Target, the addiction module toxin RelE from Verrucomicrobiota: MKPLRLSNAVGKLKAEDQCLELKEELARDPAKGDLLRGTGGFRKVRMRLPGRGKSGGARVIYYYLSADGIIYLVSLYAKNVQENLTAKQAKQLKELSTIIETKI

Starting nanobody, numbered sequentially along the chain: QVQLVESGGGLVQAGDSLRLSCAASGRTDSILNMGWFRQAPGKERERVASIFVVLGWTDYADSVKGRFTISRDNAKRTLYLQMNTLKPEDTAVYYCAAESFILRLYWGQGTQVTVSS

The nanobody began against a site combining a strand surface (target Y72 and V74 to Y77), a helical face (target Q89 to I100) and a loop near the target's N terminus. Structures and effects on binding were all computed, not measured. Each candidate was compared with the reference, the best design up to that point.

## Candidate 1

S30->G + W57->P changed a CDR1 serine with no steady contact and a CDR2 tryptophan that lay against target I61, S75, Y77, V81 and Q82. The result was a predicted improvement, and this became the reference. P57 kept target Y77 and V81, while G30 grazed the helix. Framework R47 also gained hydrogen bonds to the target's loop and escaped the like charge of target K12, which may have helped.

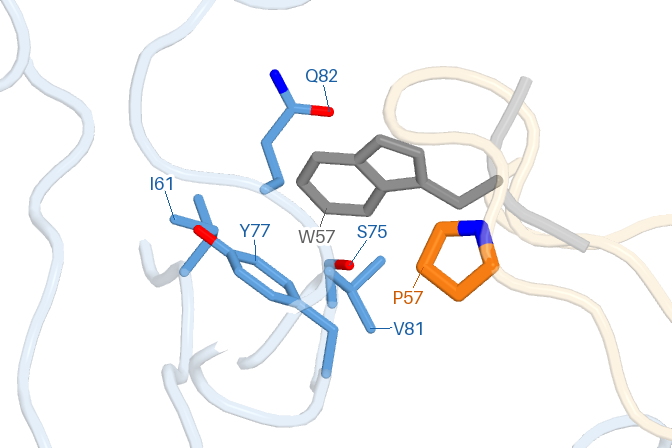
W57->P near target Y77, V81 and Q82, with the old side chain gray, the new one orange and target residues blue. Dashes in these pictures mark polar contacts in a single prediction; the description keeps to bonds found in a majority of the models.

## Candidate 2

L55->T + E99->I + L103->W replaced a leucine touching target I61, Y77 and Q89, a glutamate salt-bridged to target R5, and a leucine resting on that arginine. Predicted binding was severely impaired, with no reliable pose. Losing the charge pair and adding bulk beside it are both plausible causes.

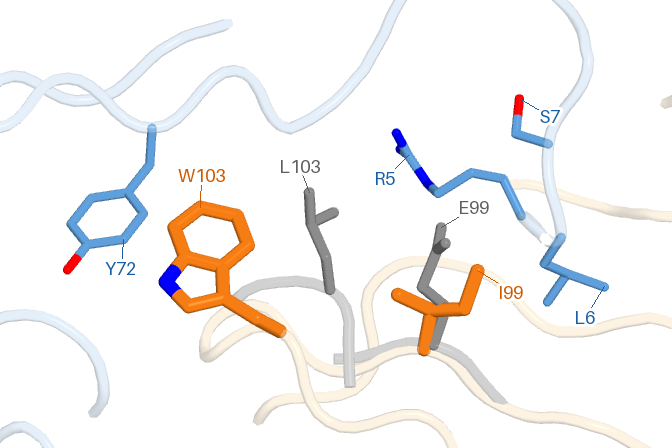
L103->W + E99->I near target R5 and L6, overlaid on the earlier pose.

## Candidate 3

G30->W + V54->L + L103->W altered residues that grazed target L96 and I99, sat against target Q89, Q92 and L93, and touched target R5, respectively. The computed verdict was strongly unfavorable, and no convincing complex emerged. Every side chain grew, so crowding is a reasonable guess.

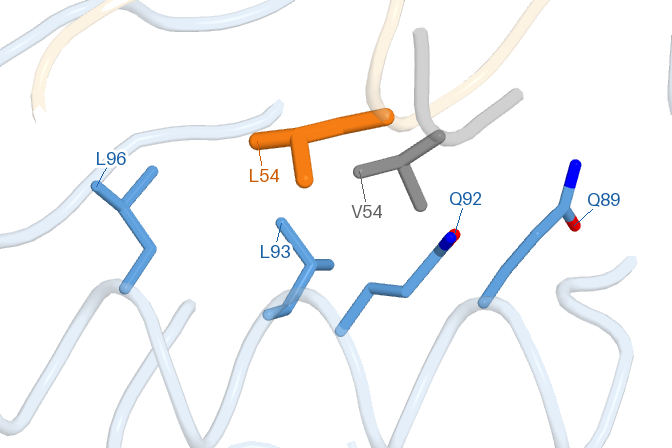
V54->L beside target Q89, Q92 and L93.

## Candidate 4

G30->E + L32->V + V54->I revisited positions 30 and 54 and shortened the leucine on target V74. This was predicted to enhance affinity, and all three changes were kept. The new residues touched much the same partners. Isoleucine retains valine's branching near the backbone and adds a carbon, perhaps filling the space by target L93 better.

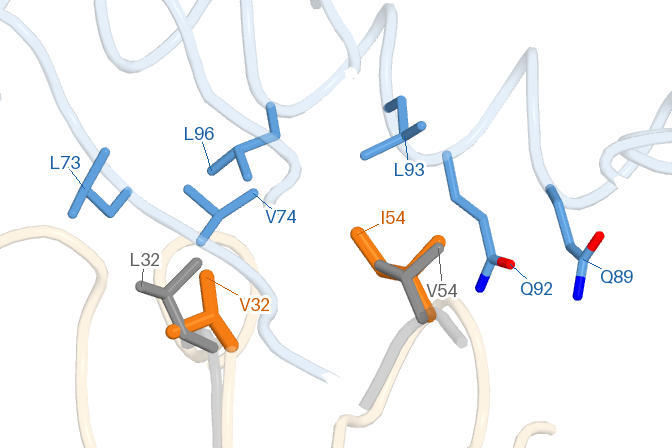
V54->I + L32->V near target V74, Q92 and L93.

## Candidate 5

L55->P + F101->Y changed the leucine against target I61 and Y77 and the CDR3 ring against target Y72 and I100. The modelled association strengthened, giving a new reference. P55 met target Y77 and Q82, Y101 added target L96 and I99, and the backbones of P55 and I54 hydrogen-bonded to target Q89 and S75. Proline may have held CDR2 in a helpful shape.

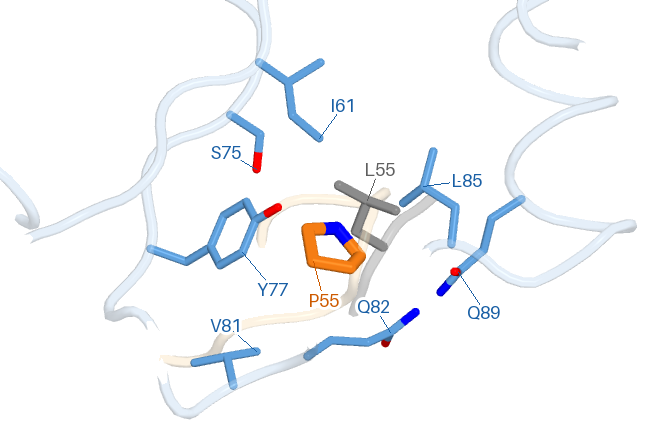
L55->P among target Y77, Q82 and Q89.

## Candidate 6

R27->D + E99->Q reversed the charge of a residue hydrogen-bonded to target I104's backbone and neutralized one touching target L6. Expected binding declined steeply, leaving no dependable pose. Aspartate cannot donate arginine's hydrogen bond, and the glutamate's charge may have mattered near target R5.

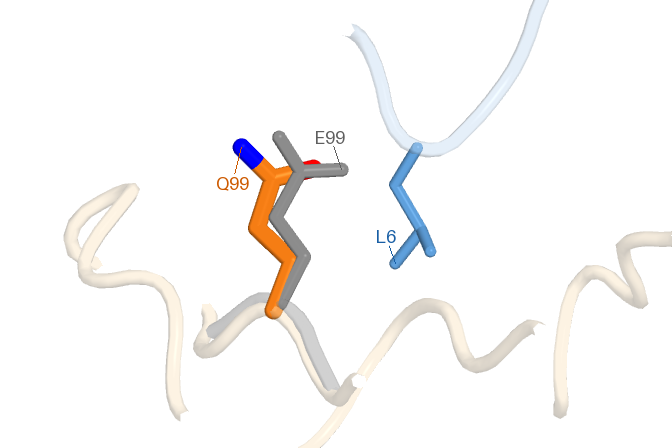
E99->Q beside target L6, overlaid on the earlier pose.

## Candidate 7

I31->V + N33->L + F52->Y involved an isoleucine without a steady partner, an asparagine on target L6, and a ring against target S7 and V74 to L76. Predicted binding hardly moved, so the reference stayed. L33 added target S7 and framework R47 hydrogen-bonded to the loop, but Y52 kept only target S75. Gains and losses may have cancelled.

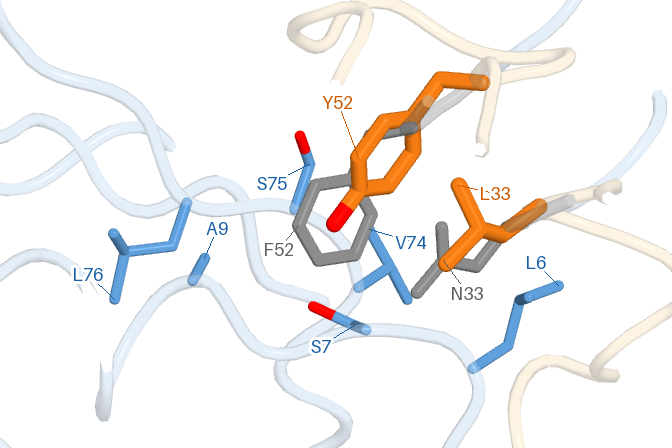
F52->Y + N33->L near target L6, S7 and S75.

## Candidate 8

D29->L + F52->Y + L103->G changed the same ring, an aspartate against target I99, and a leucine that by now had no steady contact. The prediction was favorable, and the set was carried forward. This time Y52 retained all of phenylalanine's partners, while G103 brushed target K2 and R5. Leucine probably suited the nonpolar target I99 better than aspartate had, though its contribution was not isolated.

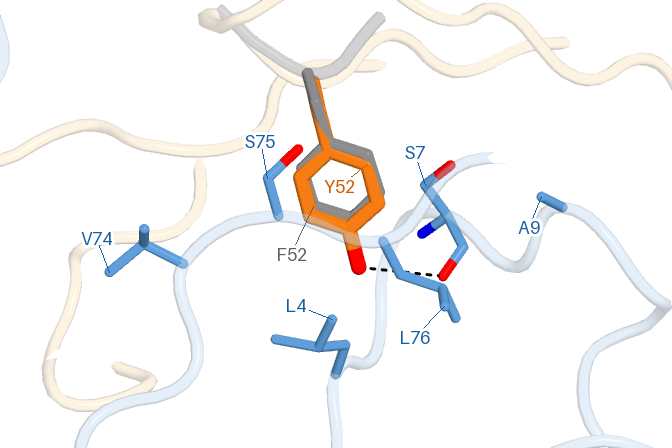
F52->Y against target S7, V74, S75 and L76.

## Candidate 9

N33->P + Y52->H + G103->P changed residues touching target L6, the strand surface and, lightly, target K2 and R5. Affinity was predicted to fall sharply, and the nanobody found no credible placement. The prolines may have strained the backbone, and histidine offers a smaller, more polar ring.

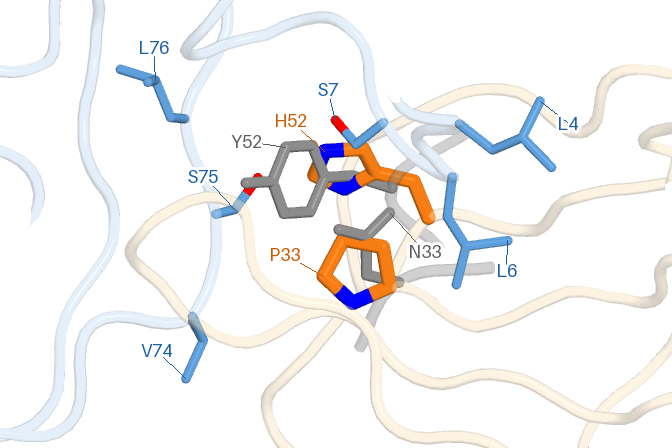
Y52->H + N33->P near target L6, V74 and L76.

## Candidate 10

L29->W + I54->S + A98->W replaced the contacts with target I99, with target Q89, Q92 and L93, and a faint one with target L6. The modelled association weakened greatly and the pose shifted. S54 merely grazed target L96, and neither tryptophan found a firm partner. Serine was probably too small to anchor CDR2, though the added bulk could also be responsible.

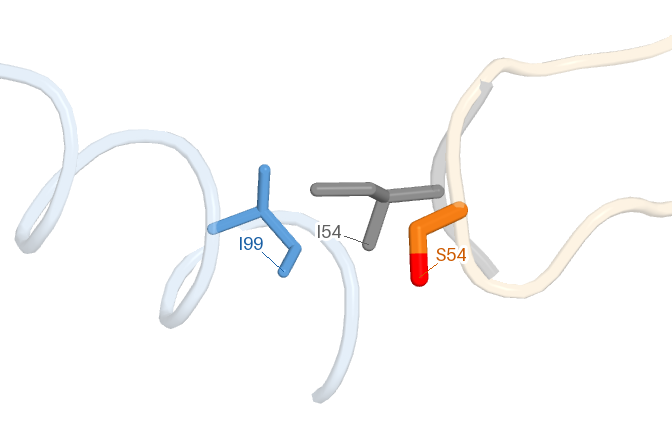
I54->S with target I99, the old binder overlaid on the new pose.

## Candidate 11

I31->V + N33->L returned without the other change of candidate 7, since Y52 was now in place. I31 still had no steady partner, and N33 touched target L6. Predicted binding declined. L33 moved to target L4 and R5, while binder V32 and Y52 both lost target V74, suggesting a disturbed fit along the strand.

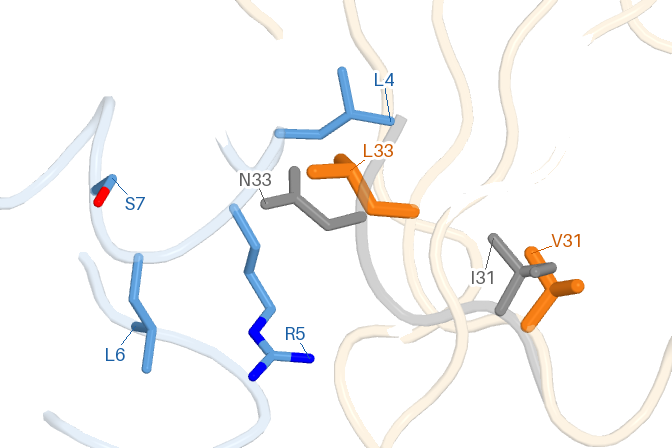
N33->L + I31->V near target L4, R5 and L6.

## Candidate 12

P55->I + Y101->Q replaced the proline on target Y77 and Q82 and the ring on target Y72, L96 and I100. Computed binding was impaired. I55 kept proline's partners and added target L85, but Q101 held only target L96. The missing aromatic surface seems the likelier cause.

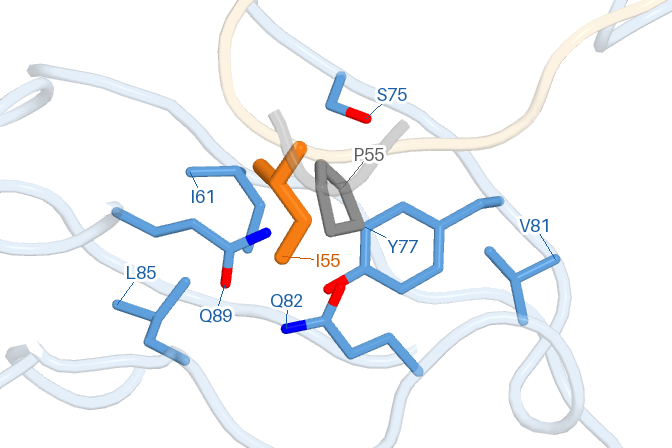
P55->I among target Y77, Q82, L85 and Q89.

## Candidate 13

N33->L + S100->D changed the asparagine on target L6 and a serine with no steady partner. The predicted effect was unfavorable. D100 made no lasting contact, and L33 touched target L6 and S7. As with both earlier L33 candidates, binder V32 and Y52 lost target V74, hinting that leucine here unsettled the strand contacts.

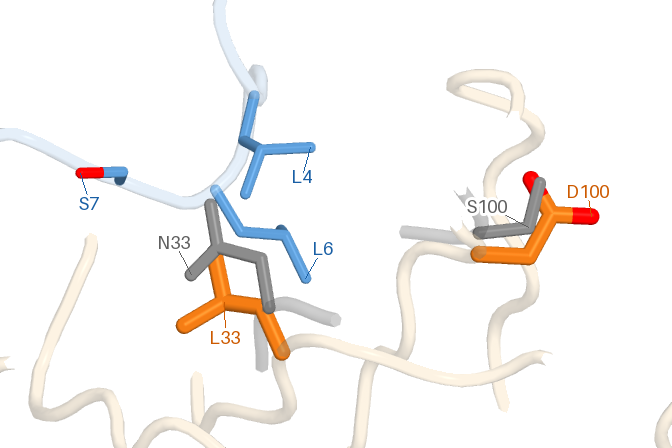
N33->L + S100->D near target L6 and S7.

## Candidate 14

L29->F + P57->W + I102->G altered residues against target I99, against target Y77 and V81, and just within reach of target Y72. This was expected to reduce affinity heavily, and no trustworthy pose remained. Tryptophan had fitted at 57 originally, but perhaps no longer suited the altered loop. Glycine may also have loosened CDR3.

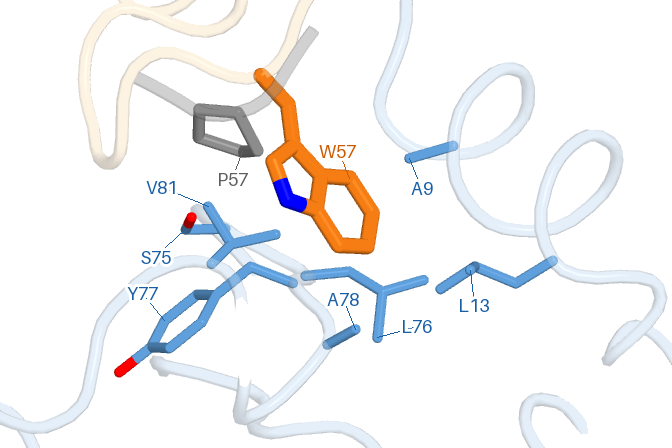
P57->W near target Y77 and V81.

## Candidate 15

S50->L + E99->T + I102->Q changed a serine hydrogen-bonded to target L6's backbone, a glutamate brushing target R5 and L6, and the isoleucine near target Y72. The modelled association became much weaker. The pose shifted, taking L50 to target L13, T99 to target A9 and K12, and Q102 to target S7. Losing serine's hydroxyl or glutamate's charge may have let the loop slip.

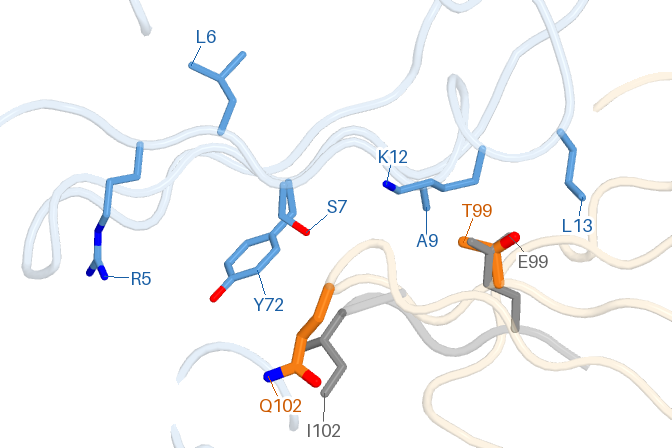
E99->T + I102->Q near target S7, A9 and K12.

## Candidate 16

N33->D + S50->E + Y101->F made two of target L6's partners acidic and removed the hydroxyl from the ring on target Y72, L96 and I100. Predicted binding dropped sharply. Yet D33 and E50 both hydrogen-bonded to target S7, and F101 kept the ring's contacts. The contacts explain little here, although partly burying two acids could be costly.

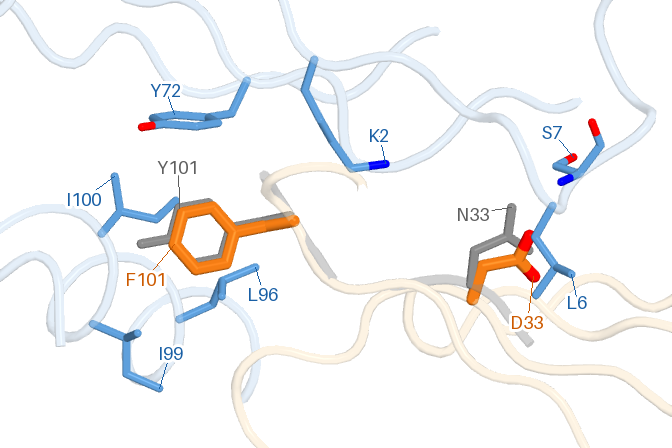
Y101->F + N33->D near target L6, S7, Y72 and I100.

## Candidate 17

I54->D + P55->I + Y101->N replaced the side chains on target L93, on target Y77, and on target Y72 and I100. Computed binding suffered badly, with no reliable pose. Small polar groups at 54 and 101 probably left both nonpolar patches poorly covered.

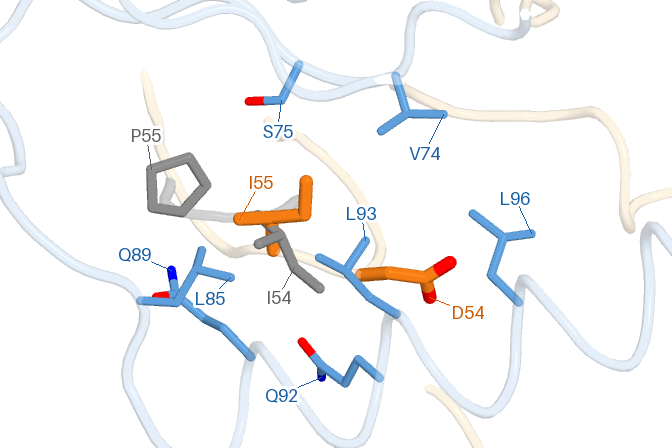
P55->I + I54->D near target Q89, Q92 and L93.

## Candidate 18

Y52->F + I54->V + Y101->F restored the starting residues against the target's strand, its L93 region and its Y72 region. The prediction was unfavorable. F52 lost target V74 and L76, and V54 lost target Q89, Q92 and the backbone bond to target S75. F101 kept its partners, so looser CDR2 packing seems the likelier cause.

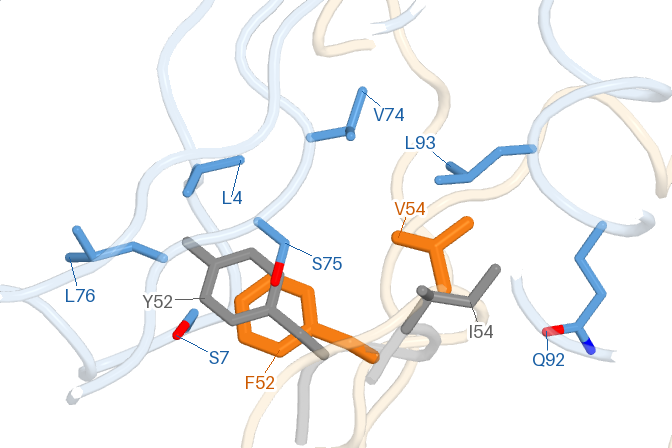
Y52->F + I54->V near target V74, S75, L76 and L93.

## What the predictions favor

The best design was candidate 8: QVQLVESGGGLVQAGDSLRLSCAASGRTLEIVNMGWFRQAPGKERERVASIYVIPGPTDYADSVKGRFTISRDNAKRTLYLQMNTLKPEDTAVYYCAAESYIGRLYWGQGTQVTVSS

It carried D29->L + S30->E + L32->V + F52->Y + V54->I + L55->P + W57->P + F101->Y + L103->G. Its predicted binding was far better than the starting design's, with moderate confidence in the interface.

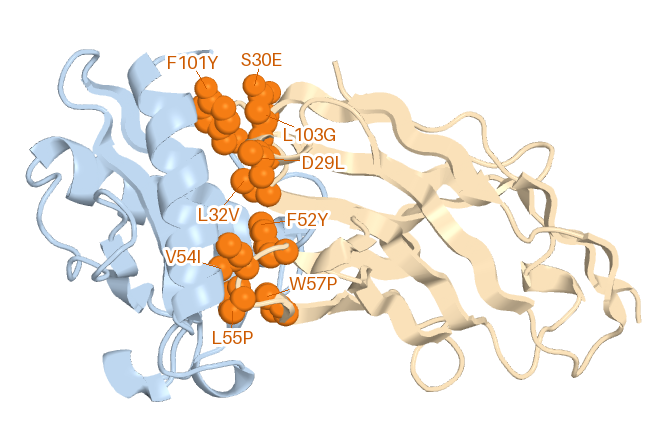
The whole final complex, with the target pale blue, the binder pale orange and side chains that differ from the start as orange spheres.

Changes always came in groups, so these preferences are inferences. The predictions favor a compact CDR2, with Y52 on the target's strand, a branched nonpolar I54 against target L93, and prolines at 55 and 57 beside target Y77. They also favor an aromatic ring at 101 bridging target Y72, L96 and I100, with L29 on target I99 and V32 on target V74.

Near target L6, they favor keeping the binder's small, neutral N33 and S50, along with E99, whose replacements all appeared in large predicted losses. They argue against polar residues at 54, amides at 101, acids at both 33 and 50, and bulky rings at 29, 30 or 103.